# Side-chain substitutions in a minibinder against DnaJ homolog subfamily C member 3

The site on DnaJ homolog subfamily C member 3 posed a problem of mixed chemistry: its helices carried both acidic and basic side chains, close to aromatic and aliphatic ones. A binder had to cover nonpolar surface without stranding charged groups away from water. All structures and outcomes here were computed, and each statement about binding reflects a prediction for the interface, not a measurement.

Target sequence: MKTEPSIAEYTVRSKERICHCFSKDEKPVEAIRVCSEVLQIEPDNVNALKDRAEAYLIEEMYDEAIQDYEAAQEHNENDQQIRVGLEKAQRLLKQSQKRDYYKILGVKRNAKKQEIIKAYRKLALQWHPDNFQNEEEKKKAEKNFIDIAAAKEVLSDPEMRKKFDDGEDPLDAESQQGGGGNPFLRSWKSWQGFNPFSSGGPFRFKFHFN

Starting binder, a helical minibinder of 71 residues: RSELEELEREFLKAMEGIGDPEKRRRARFLWFMAQHIFSDFFEDGEDEEDEEEFREMKRLILRSFRRLLAQ

Co-folded model of the target and the binder:
Amino acid sequence: MKTEPSIAEYTVRSKERICHCFSKDEKPVEAIRVCSEVLQIEPDNVNALKDRAEAYLIEEMYDEAIQDYEAAQEHNENDQQIRVGLEKAQRLLKQSQKRDYYKILGVKRNAKKQEIIKAYRKLALQWHPDNFQNEEEKKKAEKNFIDIAAAKEVLSDPEMRKKFDDGEDPLDAESQQGGGGNPFLRSWKSWQGFNPFSSGGPFRFKFHFN
Amino acid sequence: RSELEELEREFLKAMEGIGDPEKRRRARFLWFMAQHIFSDFFEDGEDEEDEEEFREMKRLILRSFRRLLAQ
Repeated sequence: MKTEPSIAEYTVRSKERICHCFSKDEKPVEAIRVCSEVLQIEPDNVNALKDRAEAYLIEEMYDEAIQDYEAAQEHNENDQQIRVGLEKAQRLLKQSQKRDYYKILGVKRNAKKQEIIKAYRKLALQWHPDNFQNEEEKKKAEKNFIDIAAAKEVLSDPEMRKKFDDGEDPLDAESQQGGGGNPFLRSWKSWQGFNPFSSGGPFRFKFHFN
Repeated sequence: RSELEELEREFLKAMEGIGDPEKRRRARFLWFMAQHIFSDFFEDGEDEEDEEEFREMKRLILRSFRRLLAQ
């Protein structure tokens, strides 16, 4: 009794091993499912949290990965693997939020300002919401306009373009400096949190209508 | 600058008459598009090709507002 695991404990240990195998075999959907079963029984299981977080990374679900790594870190603050994984997840999240403005406008990295503006105007006409019939397509068009507007603002300003080419997103940096003098940044910030496909977490940003 | 802010307030006040929250949201988005497009044309100067493109974009935006408000 005192030294023998229960049937439920054997089941959890078996699922923990299966979760780890799926995570190492890069089968993230299966890993997430099995690791979640373990975590329903043992919410603080560090191994399952680490394995599920890695599976979330493969699925590009970075917020979920960060939450699991943070939970694992609470129970094992000095684990270097957890710290490295958390830093990787945070870096990938930041990269995923960084837009490739050249790709958005469909122009080359050496495009002149005039080419950038022409691409913007063509795409603005194409993605006008009134060109689409149903509400889902209209909302997608609105999101696409937000992207092309940001790309035009960044790439048409020499200072912002240099920052972007150097690996920063200048719209993020300028918002921290209080970009109230830039009409685009003020309006764009009110739409920045809009995501019609999100299930709620990041969509909890407060709307600011000017 | 202050004219743009005054126009924005008048536009938002007019949109308060739109009872459907989703239509009101889309009207605000159309205003955002108009502000961005108009700012672009004012910055680039007075090229004749730019004037024709500006008139076409202005026509499209105003038509969109009329259709939205007519509902």

Round 1. Asp44Thr replaced a helix 2 residue that grazed target Ile117, and Leu60Ala shortened a helix 3 side chain resting on target His128. Predicted affinity rose, and both substitutions were carried forward. Thr44 packed on Ile117 and hydrogen-bonded to target Arg121, while Ala60 still reached His128. Threonine's methyl and hydroxyl groups plausibly suited these nonpolar and polar neighbours, although neither substitution was tested alone.

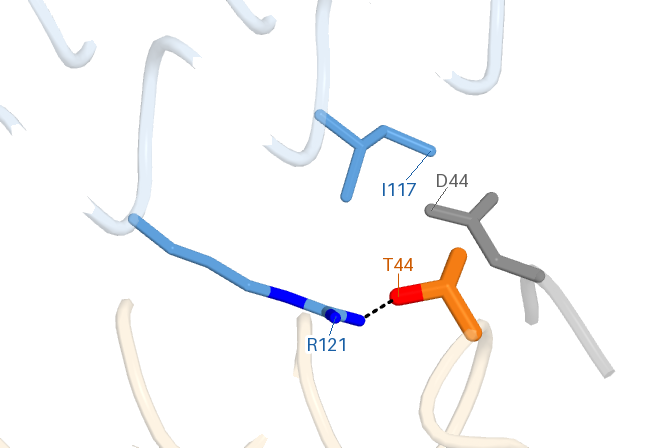
Asp44Thr near target Ile117 and Arg121, with the old side chain gray, the new one orange and target residues blue. Throughout, dashed lines are the polar contacts of just the one model drawn; the text goes by what most predictions agree on, which may be fewer bonds.

Round 2. Leu12Glu altered a helix 1 position with no consistent target contact, and Arg28Glu reversed a helix 2 charge lying against target Trp188 and Gln192. Predicted affinity was essentially unchanged, and the round 1 design was retained. Glu12 made no lasting contact, whereas Glu28 packed on target Trp191 and formed a salt bridge with target Arg204. Position 28 apparently accommodated either charge by finding different partners.

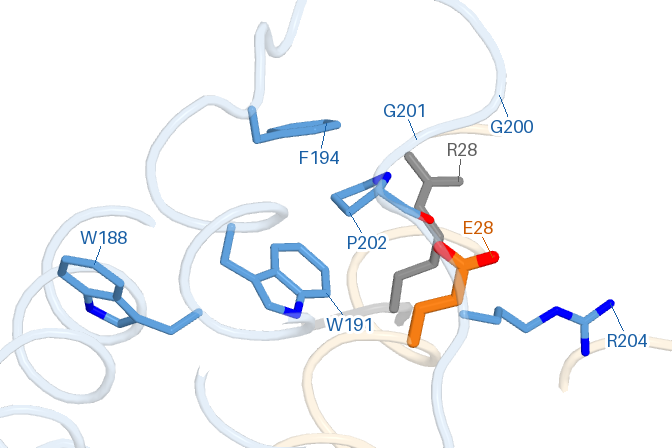
Arg28Glu with target Trp188, Trp191 and Arg204.

Round 3. Arg26Gln neutralized a helix 2 residue that formed salt bridges with target Glu135 and Glu142 and lay against target Lys138. The variant was expected to be a weaker binder and was dropped. Gln26 kept only a hydrogen bond to Glu135. Pairing with the glutamates was probably worth more than relief from the like charge of Lys138.

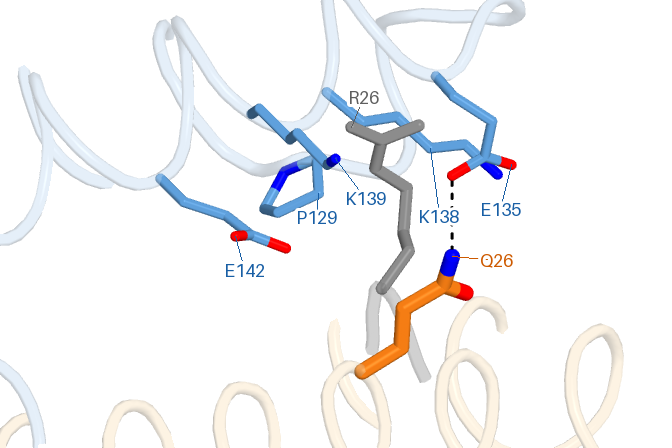
Arg26Gln among target Glu135, Lys138 and Glu142.

Round 4. Phe11Leu, Glu22Phe and Glu53Asp were introduced together. Phe11 in helix 1 had no stable contact, Glu22 in helix 2 paired with target Lys139 beside the like-charged Glu135, and Glu53 in helix 3 brushed target Arg121. By the model, this variant was less likely to bind, and it was not kept. Leu11 grazed target Phe205, Asp53 lost touch, and Phe22 packed on target Val29, Ile32 and Arg33, outside the original site. The lost charge pair may have mattered, but the three effects could not be separated.

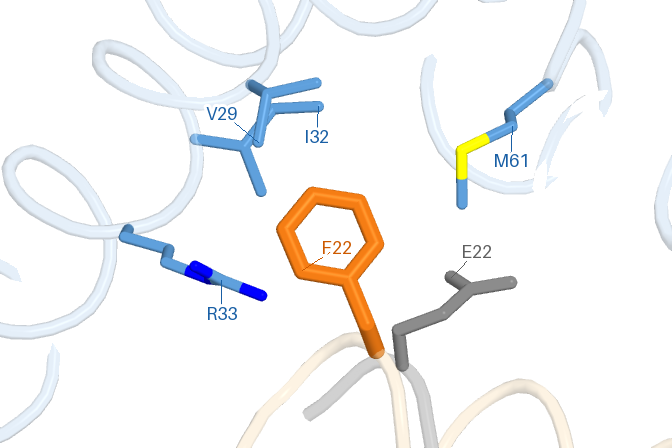
Glu22Phe with target Val29, Ile32, Arg33 and Met61, the old binder laid onto the new pose.

Round 5. Arg28Gly removed the helix 2 side chain that lay on target Trp188 and Gln192. Predicted affinity fell, and arginine stayed. Gly28 only skimmed Trp188 and Trp191. Since glutamate had been tolerated in round 2, the likely costs were lost packing and glycine's poor helix propensity, more than the missing positive charge.

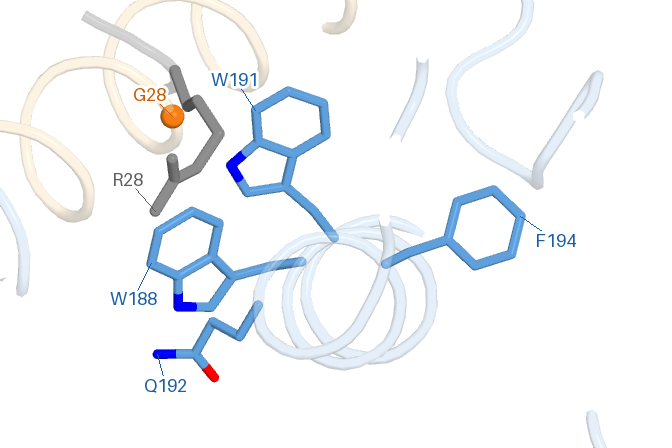
Arg28Gly beside target Trp188, Trp191 and Gln192.

Round 6. Phe29Met exchanged a helix 2 ring nestled among target Pro129, Glu142, Phe145, Ile146 and Trp188. The result was expected to be a weaker binder and was discarded. Met29 retained Glu142, Phe145 and Ile146 and reached Trp191, but lost Pro129 and Trp188. A flexible chain seemingly filled this pocket less well than a broad, rigid ring.

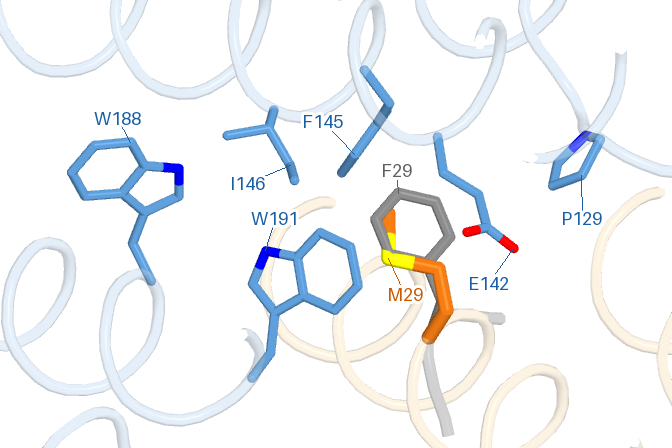
Phe29Met among target Pro129, Glu142, Phe145, Ile146, Trp188 and Trp191.

Round 7. Ile61Val trimmed one carbon from a helix 3 residue packed against target His128. The model rated the variant less likely to bind, so the best design so far stood. Val61 made only marginal contact with His128, suggesting that the shorter side chain gave up packing and offered nothing in exchange.

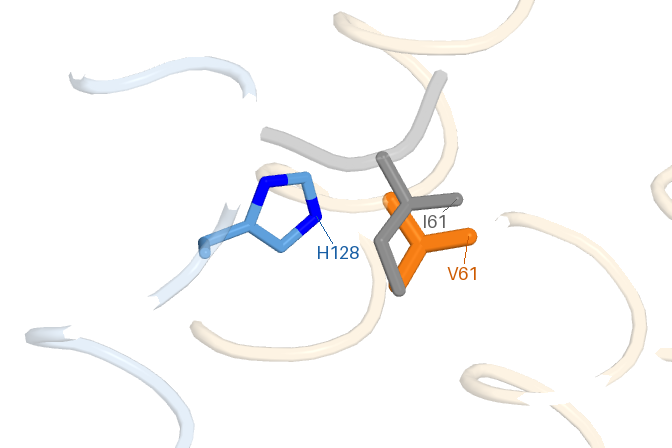
Ile61Val next to target His128.

Round 8. Glu8Arg changed a helix 1 residue with no regular target contact. In helix 3, Ile61Thr replaced the residue packed on target His128, and Ser64Ala replaced one that lightly touched His128 and Asp130. This combination was expected to be a stronger binder and became the best design so far. Thr61 hydrogen-bonded to His128, Ala64 packed on Asp130, and Arg8 grazed the target loop around Phe197. Threonine is about the size of valine, so its hydroxyl may have supplied what Val61 lacked, though the gain belonged to the set as a whole.

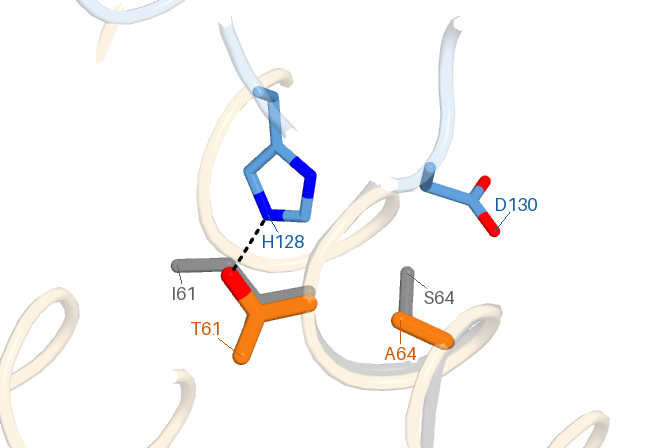
Ser64Ala and Ile61Thr with target His128 and Asp130.

Round 9. Two helix 2 positions were changed: Phe29Leu in the pocket around target Phe145, and Asp40Val, where aspartate lay on target Tyr120 and formed salt bridges with target Arg121 and Lys152. Predicted affinity declined, and neither was adopted. Leu29 no longer packed on Pro129, Phe145 or Trp188, while Val40 touched Tyr120 and Lys152 but could not pair with a charge. Either loss could have accounted for the decline.

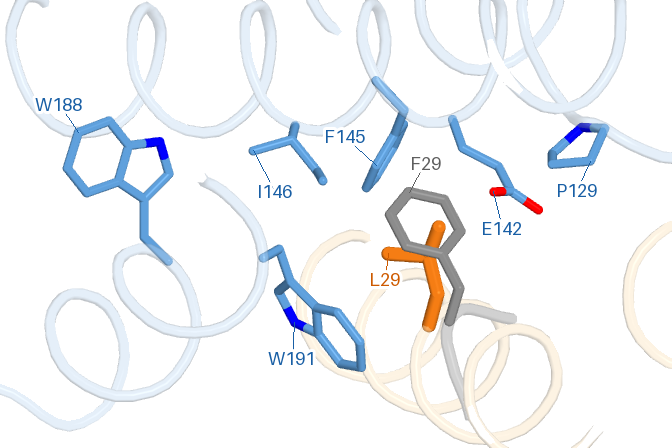
Phe29Leu among target Pro129, Glu142, Phe145, Ile146, Trp188 and Trp191.

Round 10. Phe29Asp put a carboxylate in place of the ring that contacted target Pro129, Glu142, Phe145, Ile146 and Trp188. The variant was far less likely to bind, by the model, and was rejected. No reliable bound arrangement emerged, so new contacts could not be assigned. Burying a small, charged group in a largely nonpolar pocket, beside the acidic Glu142, was presumably costly.

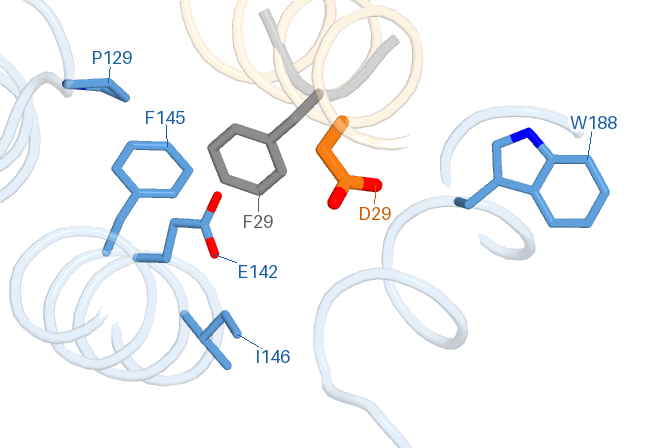
Phe29Asp with target Pro129, Glu142, Phe145, Ile146 and Trp188.

Round 11. Gln35His altered a helix 2 residue lying on target Phe209, and Ala64Arg enlarged the helix 3 residue lying on target Asp130. Predicted affinity fell sharply, and the round 8 design remained in place. The model could not place this binder with confidence. Arginine might have crowded a close approach to Asp130 despite its complementary charge, but no contacts were available to test this or to exclude His35 as the cause.

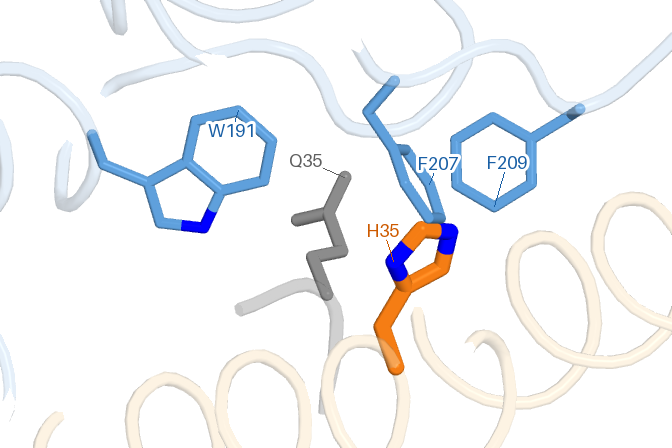
Gln35His near target Trp191, Phe207 and Phe209, the variant laid onto the earlier design's pose.

Round 12. Arg26Lys kept the positive charge that bridged target Glu135 and Glu142 from helix 2, while Ala60Gln lengthened the helix 3 residue on target His128. The pair was expected to give a weaker binder and was set aside. Gln60 still packed on His128 and added a hydrogen bond to target Asn131, but Lys26 paired only with Glu135. As in round 3, arginine's broad guanidinium group seemed better able to span both glutamates, although Gln60 may also have contributed.

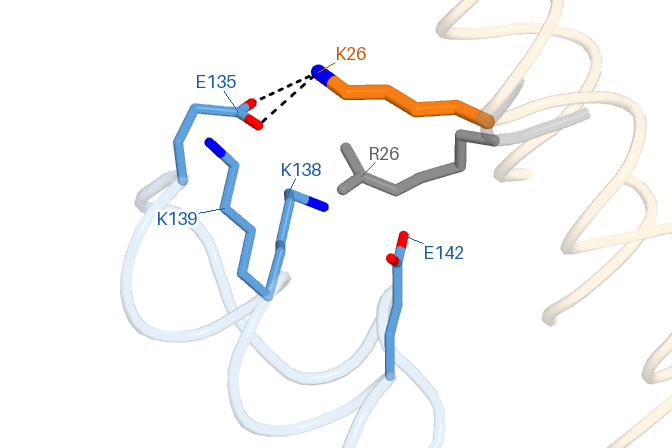
Arg26Lys among target Glu135, Lys138, Lys139 and Glu142.

Round 13. Leu12Val shortened a helix 1 residue that by now packed on target Pro196 and Phe197, and Gly45Gln added a side chain at a loop position just touching target Arg121. Modelled affinity dropped, and both were abandoned. Val12 lost its hold on the target, and Gln45 remained marginal. Lost packing or reduced loop flexibility could have been responsible; the tolerance of Glu12 in round 2, before that packing appeared, argued against a general need for leucine.

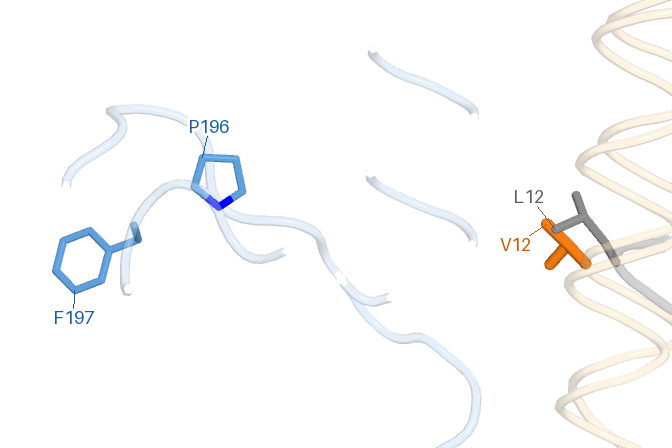
Leu12Val near target Pro196 and Phe197.

Round 14. Glu22Gln, Arg26Leu and Arg67Ile each removed a charge. In helix 2, Glu22 sat near target Glu135, and Arg26 bridged Glu135 and Glu142; in helix 3, Arg67 paired with target Asp130. The variant was expected to be a much weaker binder and went no further. Gln22 packed on Glu135, Leu26 lay on target Pro129 and Lys138, and Ile67 scarcely reached Asp130. The new packing probably could not replace the salt bridges of the two arginines.

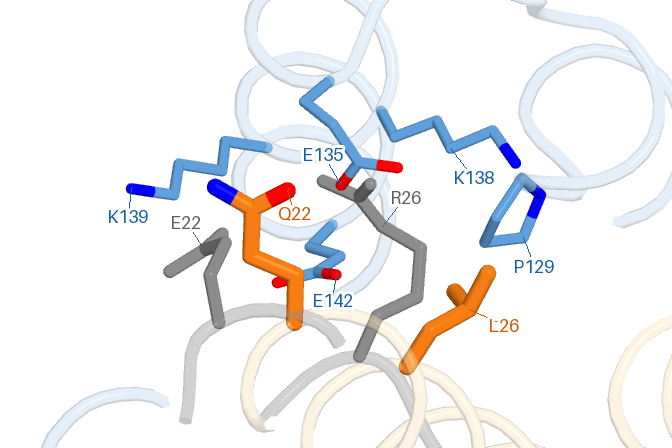
Arg26Leu and Glu22Gln with target Pro129, Glu135, Lys138 and Glu142.

Round 15. Phe38Glu replaced a helix 2 ring with no persistent target contact, and Thr61Ile restored the original helix 3 residue where threonine hydrogen-bonded to target His128. By the model, binding became far less likely, and the pair was not retained. Glu38 packed on target Phe207, and Ile61 hydrogen-bonded to His128 through the backbone. These contacts did not explain so large a fall. Because earlier designs had tolerated Ile61, Phe38 may have supported the binder's own fold.

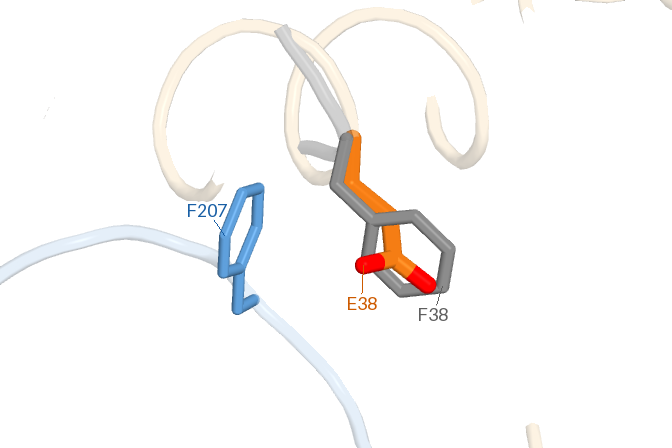
Phe38Glu beside target Phe207.

Round 16. Leu30Phe and Phe38Ile both lay in helix 2, where Leu30 just reached target His128 and Phe38 had no settled target contact. Predicted affinity fell steeply, leaving the best design so far unchanged. Phe30 packed on target Pro129, Ile38 stayed clear of the target, and binder Asp50 lost its salt bridge with target Lys118. Replacement of Phe38 was shared with round 15, again suggesting a structural role, but crowding by Phe30 was also possible.

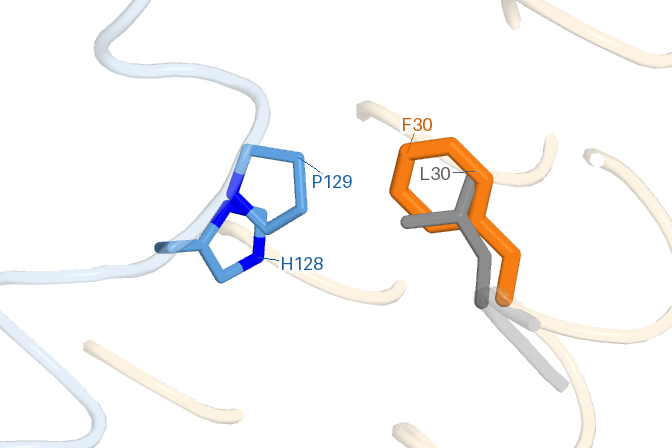
Leu30Phe next to target His128 and Pro129.

Round 17. Ala60Ile enlarged the helix 3 side chain resting on target His128. Predicted affinity rose, and the substitution was kept. Ile60 packed on the same histidine, while binder Arg26 gained packing on target Glu142 and binder Phe32 on target Phe145. The branched, nonpolar side chain probably covered His128 more fully than alanine. This also suggested that the predicted gain in round 1 had not reflected a need for a small residue here.

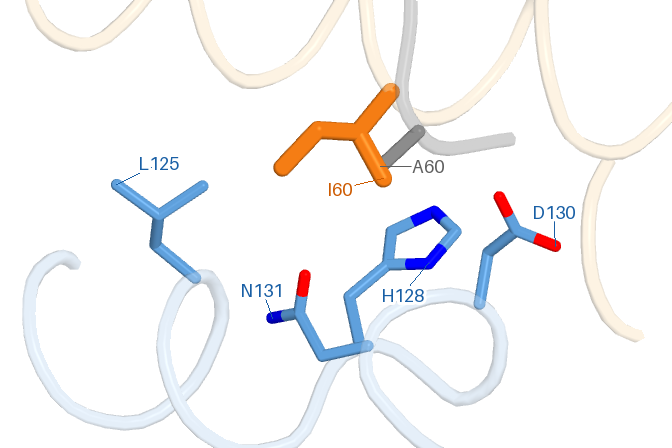
Ala60Ile among target Leu125, His128, Asp130 and Asn131.

The round 17 design was the best overall, differing from the start by Glu8Arg, Asp44Thr, Leu60Ile, Ile61Thr and Ser64Ala. Its interface was modelled with confidence, and it was expected to be a much stronger binder than the starting design.

Final binder: RSELEELRREFLKAMEGIGDPEKRRRARFLWFMAQHIFSDFFETGEDEEDEEEFREMKRITLRAFRRLLAQ

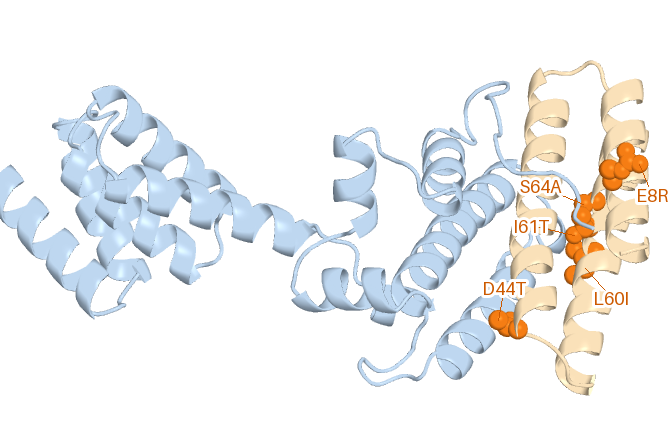
The final complex, with the target pale blue, the binder pale orange and side chains that differ from the start as orange spheres.

The predictions favored a nonpolar centre on binder helix 2, bordered by complementary charges. Phenylalanine was preferred at position 29, against target Pro129, Phe145 and Ile146, with binder Phe32, Met33, His36 and Ile37 completing the centre, though these were never varied. Arg26 was favored for spanning target Glu135 and Glu142. Further along, the best design used Asp40 against target Arg121 and Lys152, and Thr44 against target Ile117 and Arg121. On helix 3, it met target His128 with nonpolar Ile60 and hydrogen-bonding Thr61, and target Asp130 with small Ala64 and positive Arg67. Of these helix 3 choices, only Ile60 was tested alone.

The predictions disfavored aliphatic or acidic residues at position 29, loss of arginine at 26, glycine at 28 and valine at 61. With less certainty, because other substitutions accompanied them, they also argued against a bulky residue at 64, removal of the charges at 40 and 67, and replacement of Phe38, even though it made no consistent contact with the target.